# Editing a minibinder against CG2811

The target is CG2811, a putative gamma-glutamylcyclotransferase from Cecidomyiini, and the binder is a 63-residue minibinder. Every structure here is computed, and every verdict on binding is a prediction drawn from a modelled interface, not a measurement.

Target sequence, possibly one domain of the protein: MLHTEMFLIFVYGTLKINQPNHYLMLDPANGASRFIRNGTTDDKYPMVMGTRYNIPFLVDLKDVGLNINGEIYEVDEQMLARLDEFEGHPHYYLRKQIAVKSDDGKQYLCWTYLLTKYPEDFLKDRVFLASYENNAEFPYIKPSDRPSNGPKPSEDLDYRP

Starting design: QEALDDSGLSPAQREQFRNILETLRRIAREEGASSPRAQRIMKYLRVMYGDNPAARRILEALQ

Modelled complex:
């Protein structure tokens, strides 16, 4: 009753080390977070860049796309709640457990955030990625830099460059 | 497949189409072509690639 339950989280996008939102994982005010290892999803999923804000989406369409590279963290309930808030779970992303193999060969069952609601043709003509890295050519646009009268990401899934 | 070389798909798109198709063939063999898993992949391939004549011919040959 007085100890904190811990959860395994797989991060594949802007929460990864050296990526724009990693600071959320480091802030003790958000809770506890500990890096475990790099990992790759056992199953294939589509990961695509989407919206005018260059957001990496991991799409809940198993068997399509690539095995996804990312990072495994152990987090407490407070950090999990903060990440749920940041990702808009359950209304925007849905948190699901998926199988991840770490780079030392061990298997983990990890929570990760998946896009489960999207237009039927969302993935058409998009490049599938195995790894996300922010880049200067198509930089991630964080919420504070977005126009106040611009669409929310959930309203911009049809955006094409 | 070499049938996609003149398809108008990029190299990355061709590789991804082949990878999904390999997954579909494996699932169809192991679980049956009518399995929910196989049907979901086939439906998705039609949405993604159905407008491409070369890809459509390959998908139609699987039925």
């Amino acid at each position: 009753m007085l100890h904190t339950e811990m959860f395994l989280i797989f991060v594949y996008g802007t929460l990864k080390i050296n990526q724009p939102n990693h600071y959320l994982m480091l802030d003790p005010a958000n809770g506890a977070s500990r890096f475990i290892r790099n990992g790759t999803t056992d199953d294939k999923y589509p990961m695509v860049m989407g919206t005018r804000y260059n957001i990496p989406f991991l799409v809940d369409l198993k068997d399509v796309g690539l095995n996804i590279n990312g990072e495994i963290y152990e987090v407490d309930e407070q950090m999990l709640a903060r990440l749920d808030e940041f990702e808009g779970h359950p209304h925007y992303y849905l948190r699901k457990q998926i199988a991840v193999k770490s780079d030392d060969g061990k298997q983990y069952l990890c929570w990760t955030y998946l896009l489960t609601k999207y237009p039927e043709d969302f993935l058409k003509d998009r490049v599938f990625l195995a790894s996300y890295e922010n880049n200067a050519e198509f930089p991630y646009i964080k919420p504070s830099d977005r126009p106040s009268n611009g669409p929310k990401p959930s309203e911009d899934l049809d955006y094409r460059p | 497949q070499e049938a996609l070389d003149d398809s108008g798909l990029s190299p990355a798109q061709r590789e991804q189409f082949r990878n999904i198709l390999e997954t579909l063939r494996r699932i169809a063999r192991e679980e049956g072509a009518s399995s929910p898993r196989a049907q979901r992949i086939m439906k998705y391939l039609r949405v993604m690639y159905g407008d491409n004549p070369a890809a459509r011919r390959i998908l139609e040959a699987l039925q």

The binder sets two helices against loops of the target. From helix 1, Gln16 rests on target Phe128, Ile20 on target Val64, and Thr23 and Ile27 on target Asp63. From helix 2, Arg37 and Arg40 form salt bridges with that same aspartate, and Ile41 lies against it. Further along, the binder's Tyr44 meets target Leu61 and Leu123, and its Val47 meets target Glu120 and Asp121. In the loop that follows, binder Asp51 pairs with target Lys124.

## 1. Threonine in place of Ile20

Should threonine in place of Ile20 be considered a downgrade from the starting design?

Prediction: Yes, a downgrade.

On helix 1, isoleucine makes a hydrophobic contact with target Val64. With the smaller, more polar threonine, the binder has no reliable modelled pose. Reduced hydrophobic contact may matter in this particular sequence, but that is a tentative reading.

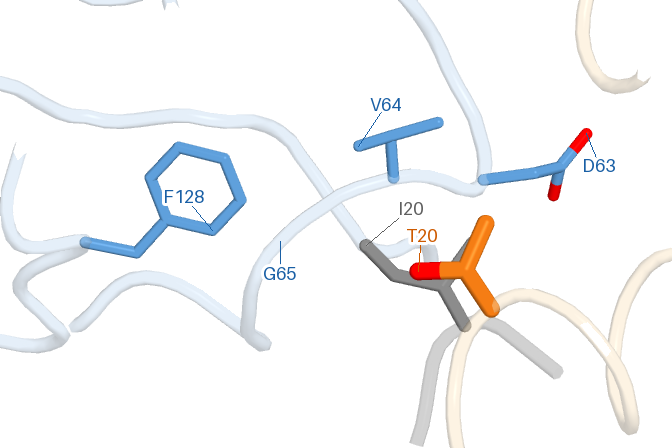
Threonine (orange) in place of Ile20 (gray), with target Asp63, Val64, Gly65 and Phe128 in blue. Throughout, dashed lines are the polar contacts of just the one model drawn; the text follows the consensus of the predictions, so the two can differ.

## 2. Arginine in place of Lys43

True or false: arginine in place of Lys43 would boost predicted affinity?

Prediction: False; modelled affinity goes down.

Lys43, on helix 2, has no consistent partner on the target, and arginine preserves its positive charge. Even so, the variant cannot be placed with confidence. The contacts do not explain this loss.

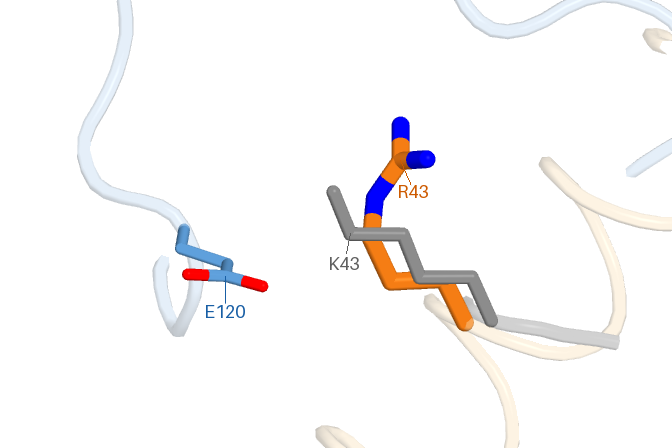
Arginine in place of Lys43, with target Glu120.

## 3. Glycine in place of Asp51

Would you keep or drop the variant with glycine in place of Asp51?

Prediction: Drop it; predicted binding suffers.

This loop aspartate forms a salt bridge with target Lys124. Glycine removes the charged group and loosens the backbone, and either change could be why the variant's pose is uncertain.

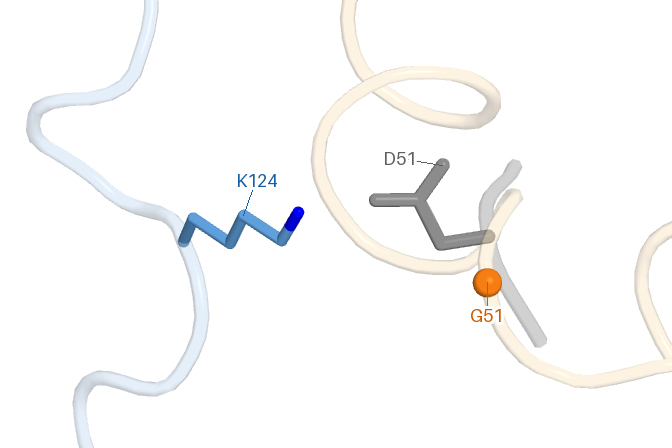
Glycine in place of Asp51, with target Lys124.

## 4. Tryptophan in place of Arg40

How would you describe the impact of tryptophan in place of Arg40 on predicted binding?

Prediction: Negative, most likely.

From helix 2, Arg40 both lies against target Leu61 and pairs with target Asp63. Tryptophan offers a broad hydrophobic face but no positive charge, and no convincing pose emerges. The lost salt bridge is a plausible cause, as is the ring's bulk.

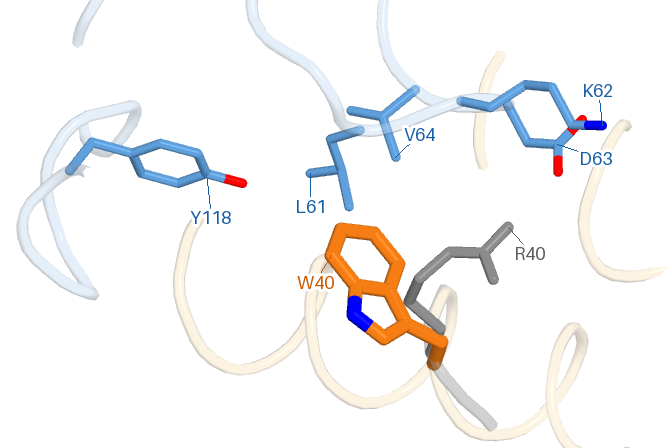
Tryptophan in place of Arg40, laid onto the earlier design's pose, with target Leu61, Lys62, Asp63, Val64 and Tyr118.

## 5. Glutamine in place of Met48

Is glutamine in place of Met48 tolerated without loss of predicted affinity?

Prediction: No, modelled affinity is lost.

Met48, on helix 2, only grazes target Val64, Leu123, Lys124 and Phe128. Glutamine is similar in length, but its polar amide may be a poor match for these largely hydrophobic neighbours. The variant's placement is too uncertain to confirm that.

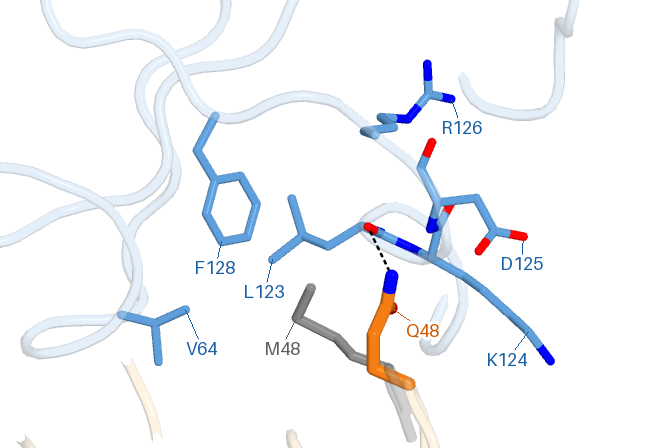
Glutamine in place of Met48, with target Val64, Leu123, Lys124, Asp125, Arg126 and Phe128.

## 6. Glycine in place of Gln16

Does glycine in place of Gln16 favour or disfavour predicted binding?

Prediction: It disfavours binding in the model.

Gln16 leans on target Phe128. Glycine has no side chain to do so and also tends to destabilise helices. Either effect could contribute to the lack of a dependable pose.

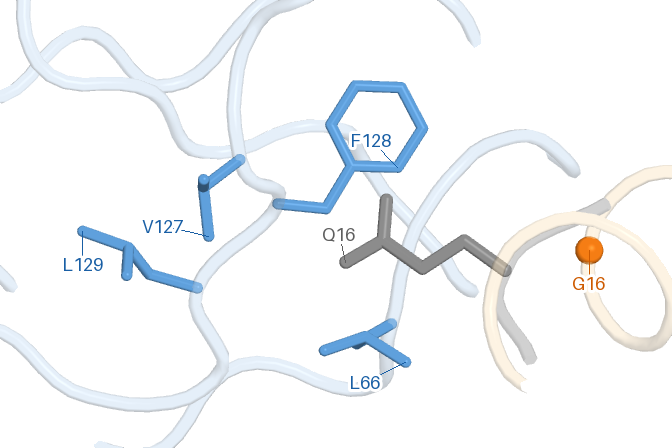
Glycine in place of Gln16, with target Leu66, Val127, Phe128 and Leu129.

## 7. Arginine in place of Asn19

Is arginine in place of Asn19 a downgrade from the best design so far?

Prediction: No, essentially a lateral move.

Asn19, on helix 1, makes no lasting contact with the target, while the longer arginine reaches target Leu66. The added contact seems to be worth little, perhaps because holding a flexible side chain still has its own cost. The starting design remains the best design so far.

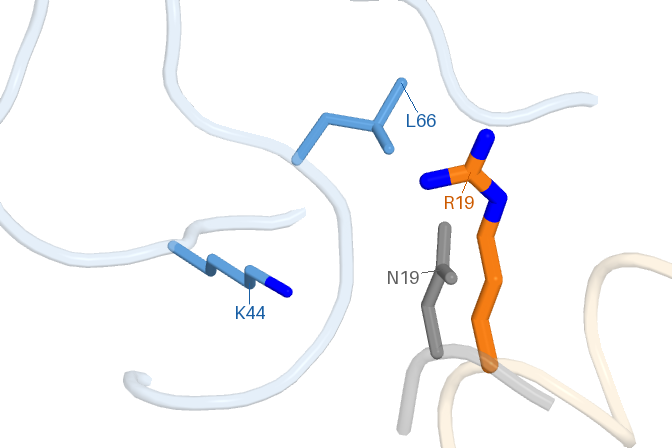
Arginine in place of Asn19, with target Lys44 and Leu66.

## 8. Alanine in place of Met48

True or false: alanine in place of Met48 would raise predicted affinity?

Prediction: True, modelled affinity goes up.

Where methionine merely brushes the target, Ala48 makes a hydrogen bond from its backbone to target Lys124. A small side chain probably lets helix 2 settle closer, which the longer glutamine would not allow. This edit is carried forward.

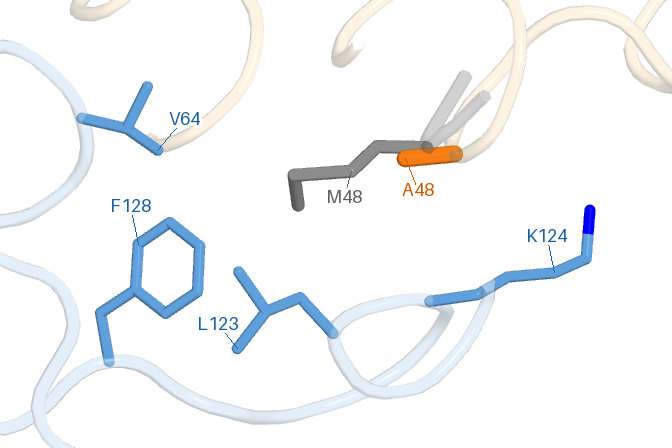
Alanine in place of Met48, with target Val64, Leu123, Lys124 and Phe128.

## 9. Glutamate in place of Gln13

Would you keep or drop glutamate in place of Gln13?

Prediction: Drop it; predicted binding suffers badly.

In the best design so far, Gln13 on helix 1 hydrogen-bonds to target Asp125. Glutamate has nearly the same shape but replaces a hydrogen-bond donor with a negative charge. Repulsion from the aspartate is a likely reason that no trustworthy pose results.

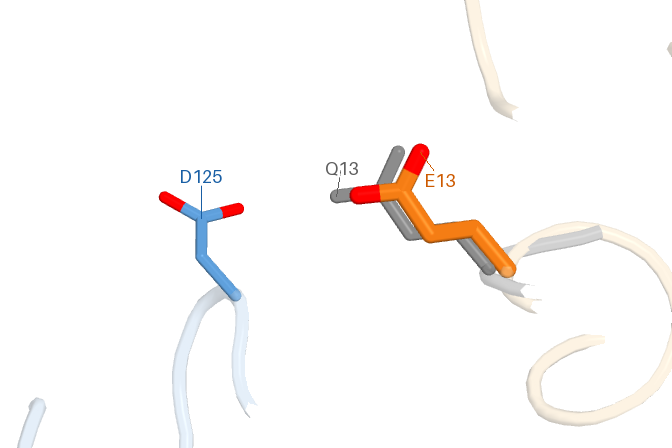
Glutamate in place of Gln13, with target Asp125.

## 10. Phenylalanine in place of Arg37

What impact does phenylalanine in place of Arg37 have on predicted binding?

Prediction: Strongly negative, most likely.

Arg37, on helix 2, forms a salt bridge with target Asp63. Phenylalanine offers that carboxylate neither charge nor a hydrogen bond, which may explain why the binder can no longer be placed reliably.

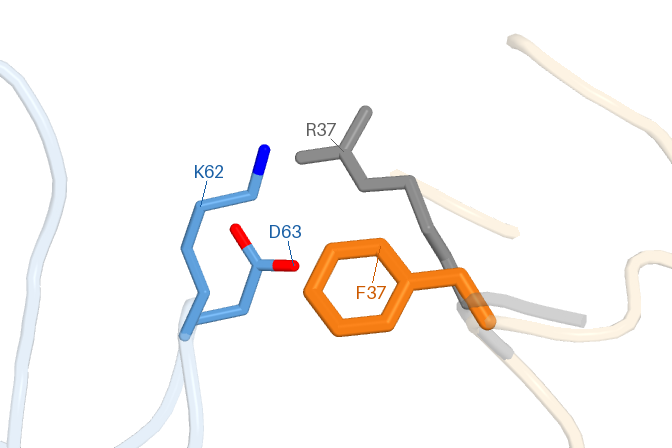
Phenylalanine in place of Arg37, laid onto the earlier design's pose, with target Lys62 and Asp63.

## 11. Glutamate in place of Asp51

Is glutamate in place of Asp51 tolerated without loss of predicted affinity?

Prediction: No, modelled affinity falls sharply.

Glutamate retains the charge that aspartate uses to pair with target Lys124, yet the variant has no well-defined pose. Charge alone is apparently not enough, and the extra methylene may put the carboxylate out of position.

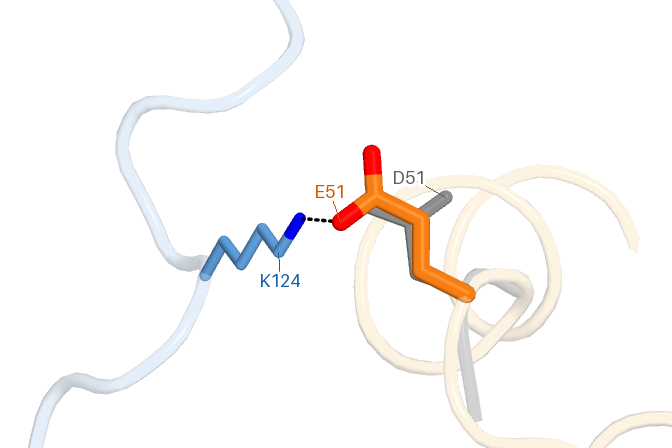
Glutamate in place of Asp51, with target Lys124.

## 12. Asparagine in place of Arg37

Does asparagine in place of Arg37 favour or disfavour predicted binding?

Prediction: It strongly disfavours modelled binding.

Asparagine is polar but short and neutral, so it cannot reproduce the salt bridge to target Asp63, and the pose is again doubtful. Together with the phenylalanine variant, this suggests that the position needs arginine's charge, its reach, or both.

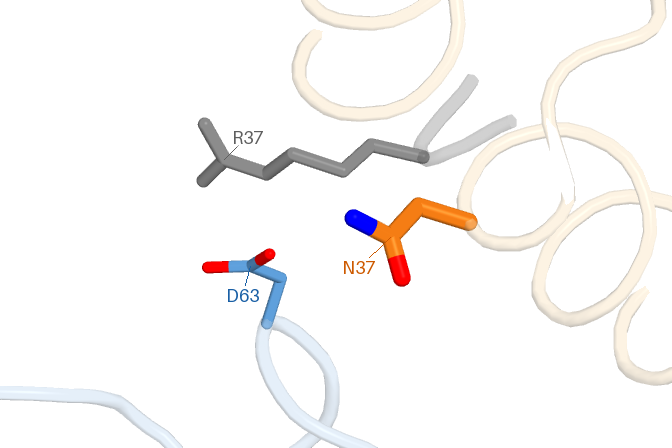
Asparagine in place of Arg37, with target Asp63.

## 13. Isoleucine in place of Val47

Should isoleucine in place of Val47 count as a downgrade from the best design so far?

Prediction: No, an upgrade.

On helix 2, valine sits against target Glu120 and Asp121, while isoleucine here contacts only Glu120. The contacts alone do not explain the gain, though isoleucine's extra carbon may fit more snugly, and it generally suits helices better than valine. Ile47 is carried forward with Ala48.

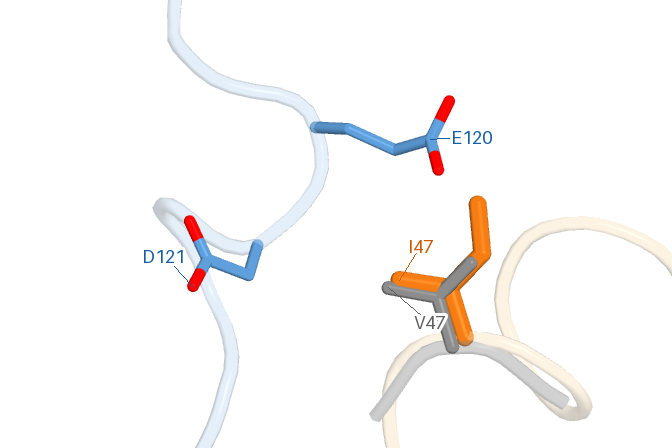
Isoleucine in place of Val47, with target Glu120 and Asp121.

## 14. Methionine in place of Ile27

True or false: methionine in place of Ile27 would boost predicted affinity?

Prediction: False; modelled affinity goes down.

Ile27, on helix 1, presses against target Asp63, whereas methionine finds no stable contact. Binder Gln16 picks up a contact with target Val127, apparently too little to compensate. The stiffer, branched isoleucine may hold its place better.

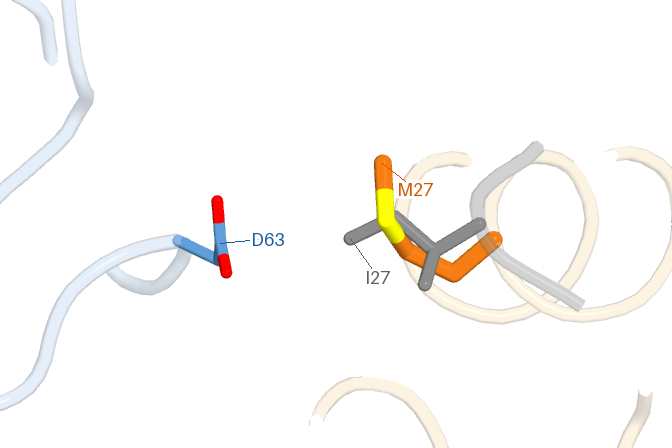
Methionine in place of Ile27, with target Asp63.

## 15. Threonine in place of Asp51

Would you keep or drop the variant with threonine in place of Asp51?

Prediction: Drop it; binding is expected to suffer greatly.

Threonine still reaches target Lys124, but with a hydrogen bond instead of a salt bridge. Since glycine and glutamate also lose ground, this loop position seems to need aspartate's combination of negative charge and short length.

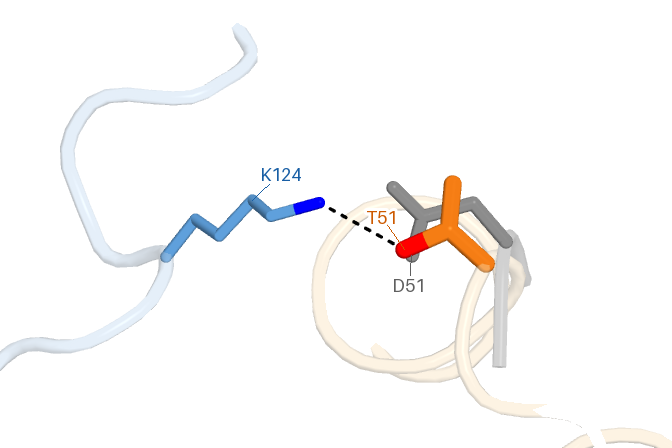
Threonine in place of Asp51, with target Lys124.

## 16. Histidine in place of Ile47

How would you describe the effect of histidine in place of Ile47 on predicted binding?

Prediction: Negative, most likely.

Histidine keeps the contact with target Glu120 and adds a hydrogen bond to its backbone. Next door, however, binder Ala48 loses its backbone hydrogen bond to target Lys124. The ring may shift this end of helix 2, trading a more useful bond for a less useful one.

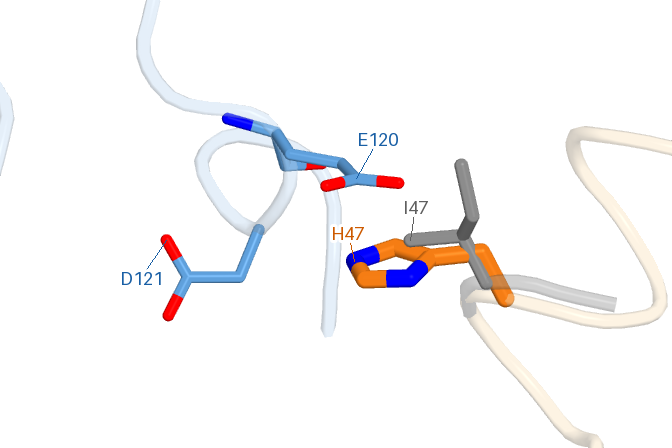
Histidine in place of Ile47, with target Glu120 and Asp121.

## 17. Leucine in place of Ile20

Is leucine in place of Ile20 tolerated without loss of predicted affinity?

Prediction: No, modelled affinity drops.

Leucine touches target Val64 as isoleucine does, but the losses appear elsewhere on helix 1. Binder Gln16 gives up its hydrogen bonds to the backbone of target Arg126 and Phe128, and binder Ile27 leaves target Asp63. Leucine's different branching may nudge the helix out of position.

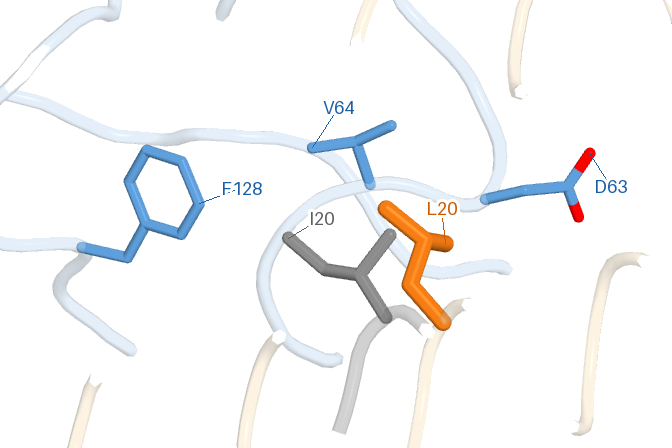
Leucine in place of Ile20, with target Asp63, Val64 and Phe128.

## 18. Threonine in place of Ile20

With Ile47 and Ala48 in the binder, does threonine in place of Ile20 favour or disfavour predicted binding?

Prediction: It favours binding in the model.

Threonine only skims target Val64, but binder Thr23 gains a contact with target Asp63, and binder Tyr44 with target Phe128. A smaller side chain may let both helices sit closer. The same edit hurts the starting design, so its benefit appears to depend on Ile47, Ala48 or both. Thr20 is kept.

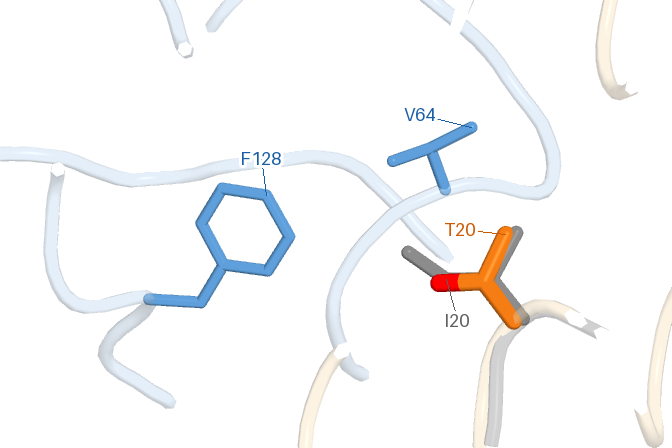
Threonine in place of Ile20, with target Val64 and Phe128.

## What this target wants from a binder

The best design overall carries Thr20, Ile47 and Ala48. It has a confidently modelled interface and is predicted to bind far better than the starting design.

Final design: QEALDDSGLSPAQREQFRNTLETLRRIAREEGASSPRAQRIMKYLRIAYGDNPAARRILEALQ

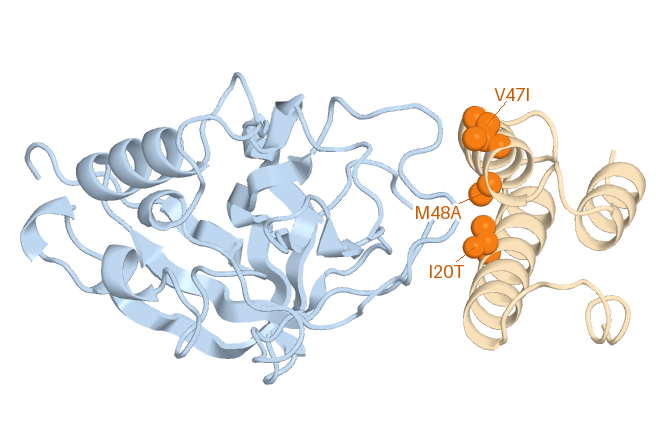
The whole final complex, with the target in pale blue, the binder in pale orange and the side chains that differ from the start as orange spheres.

The predictions favour closely matched charges. Binder Arg37 and Arg40 pair with target Asp63, with binder Thr23, Ile27 and Ile41 gathered around it. At the other end of helix 2, the short, acidic Asp51 in the binder's loop pairs with target Lys124.

On helix 1, they favour neutral amides: Gln13 hydrogen-bonds to target Asp125, and Gln16 to the backbone of target Arg126 and Phe128. On helix 2, the aromatic Tyr44 covers target Leu61, Val64, Leu123 and Phe128, though no variant tests it.

The predicted gains seem to come from fit: isoleucine at binder position 47, a small side chain at 48 so that the backbone can reach target Lys124, and threonine at 20 once those are present.

The predictions argue against neutral replacements for the binder's Arg37 and Arg40, altering the charge or length of Asp51, an acid at 13, or glycine at 16. They also disfavour leucine at 20, methionine at 27, arginine at 43, histidine at 47 and glutamine at 48. A new contact is not enough by itself, and the edits they favour are those that leave the surrounding salt bridges and hydrogen bonds in place.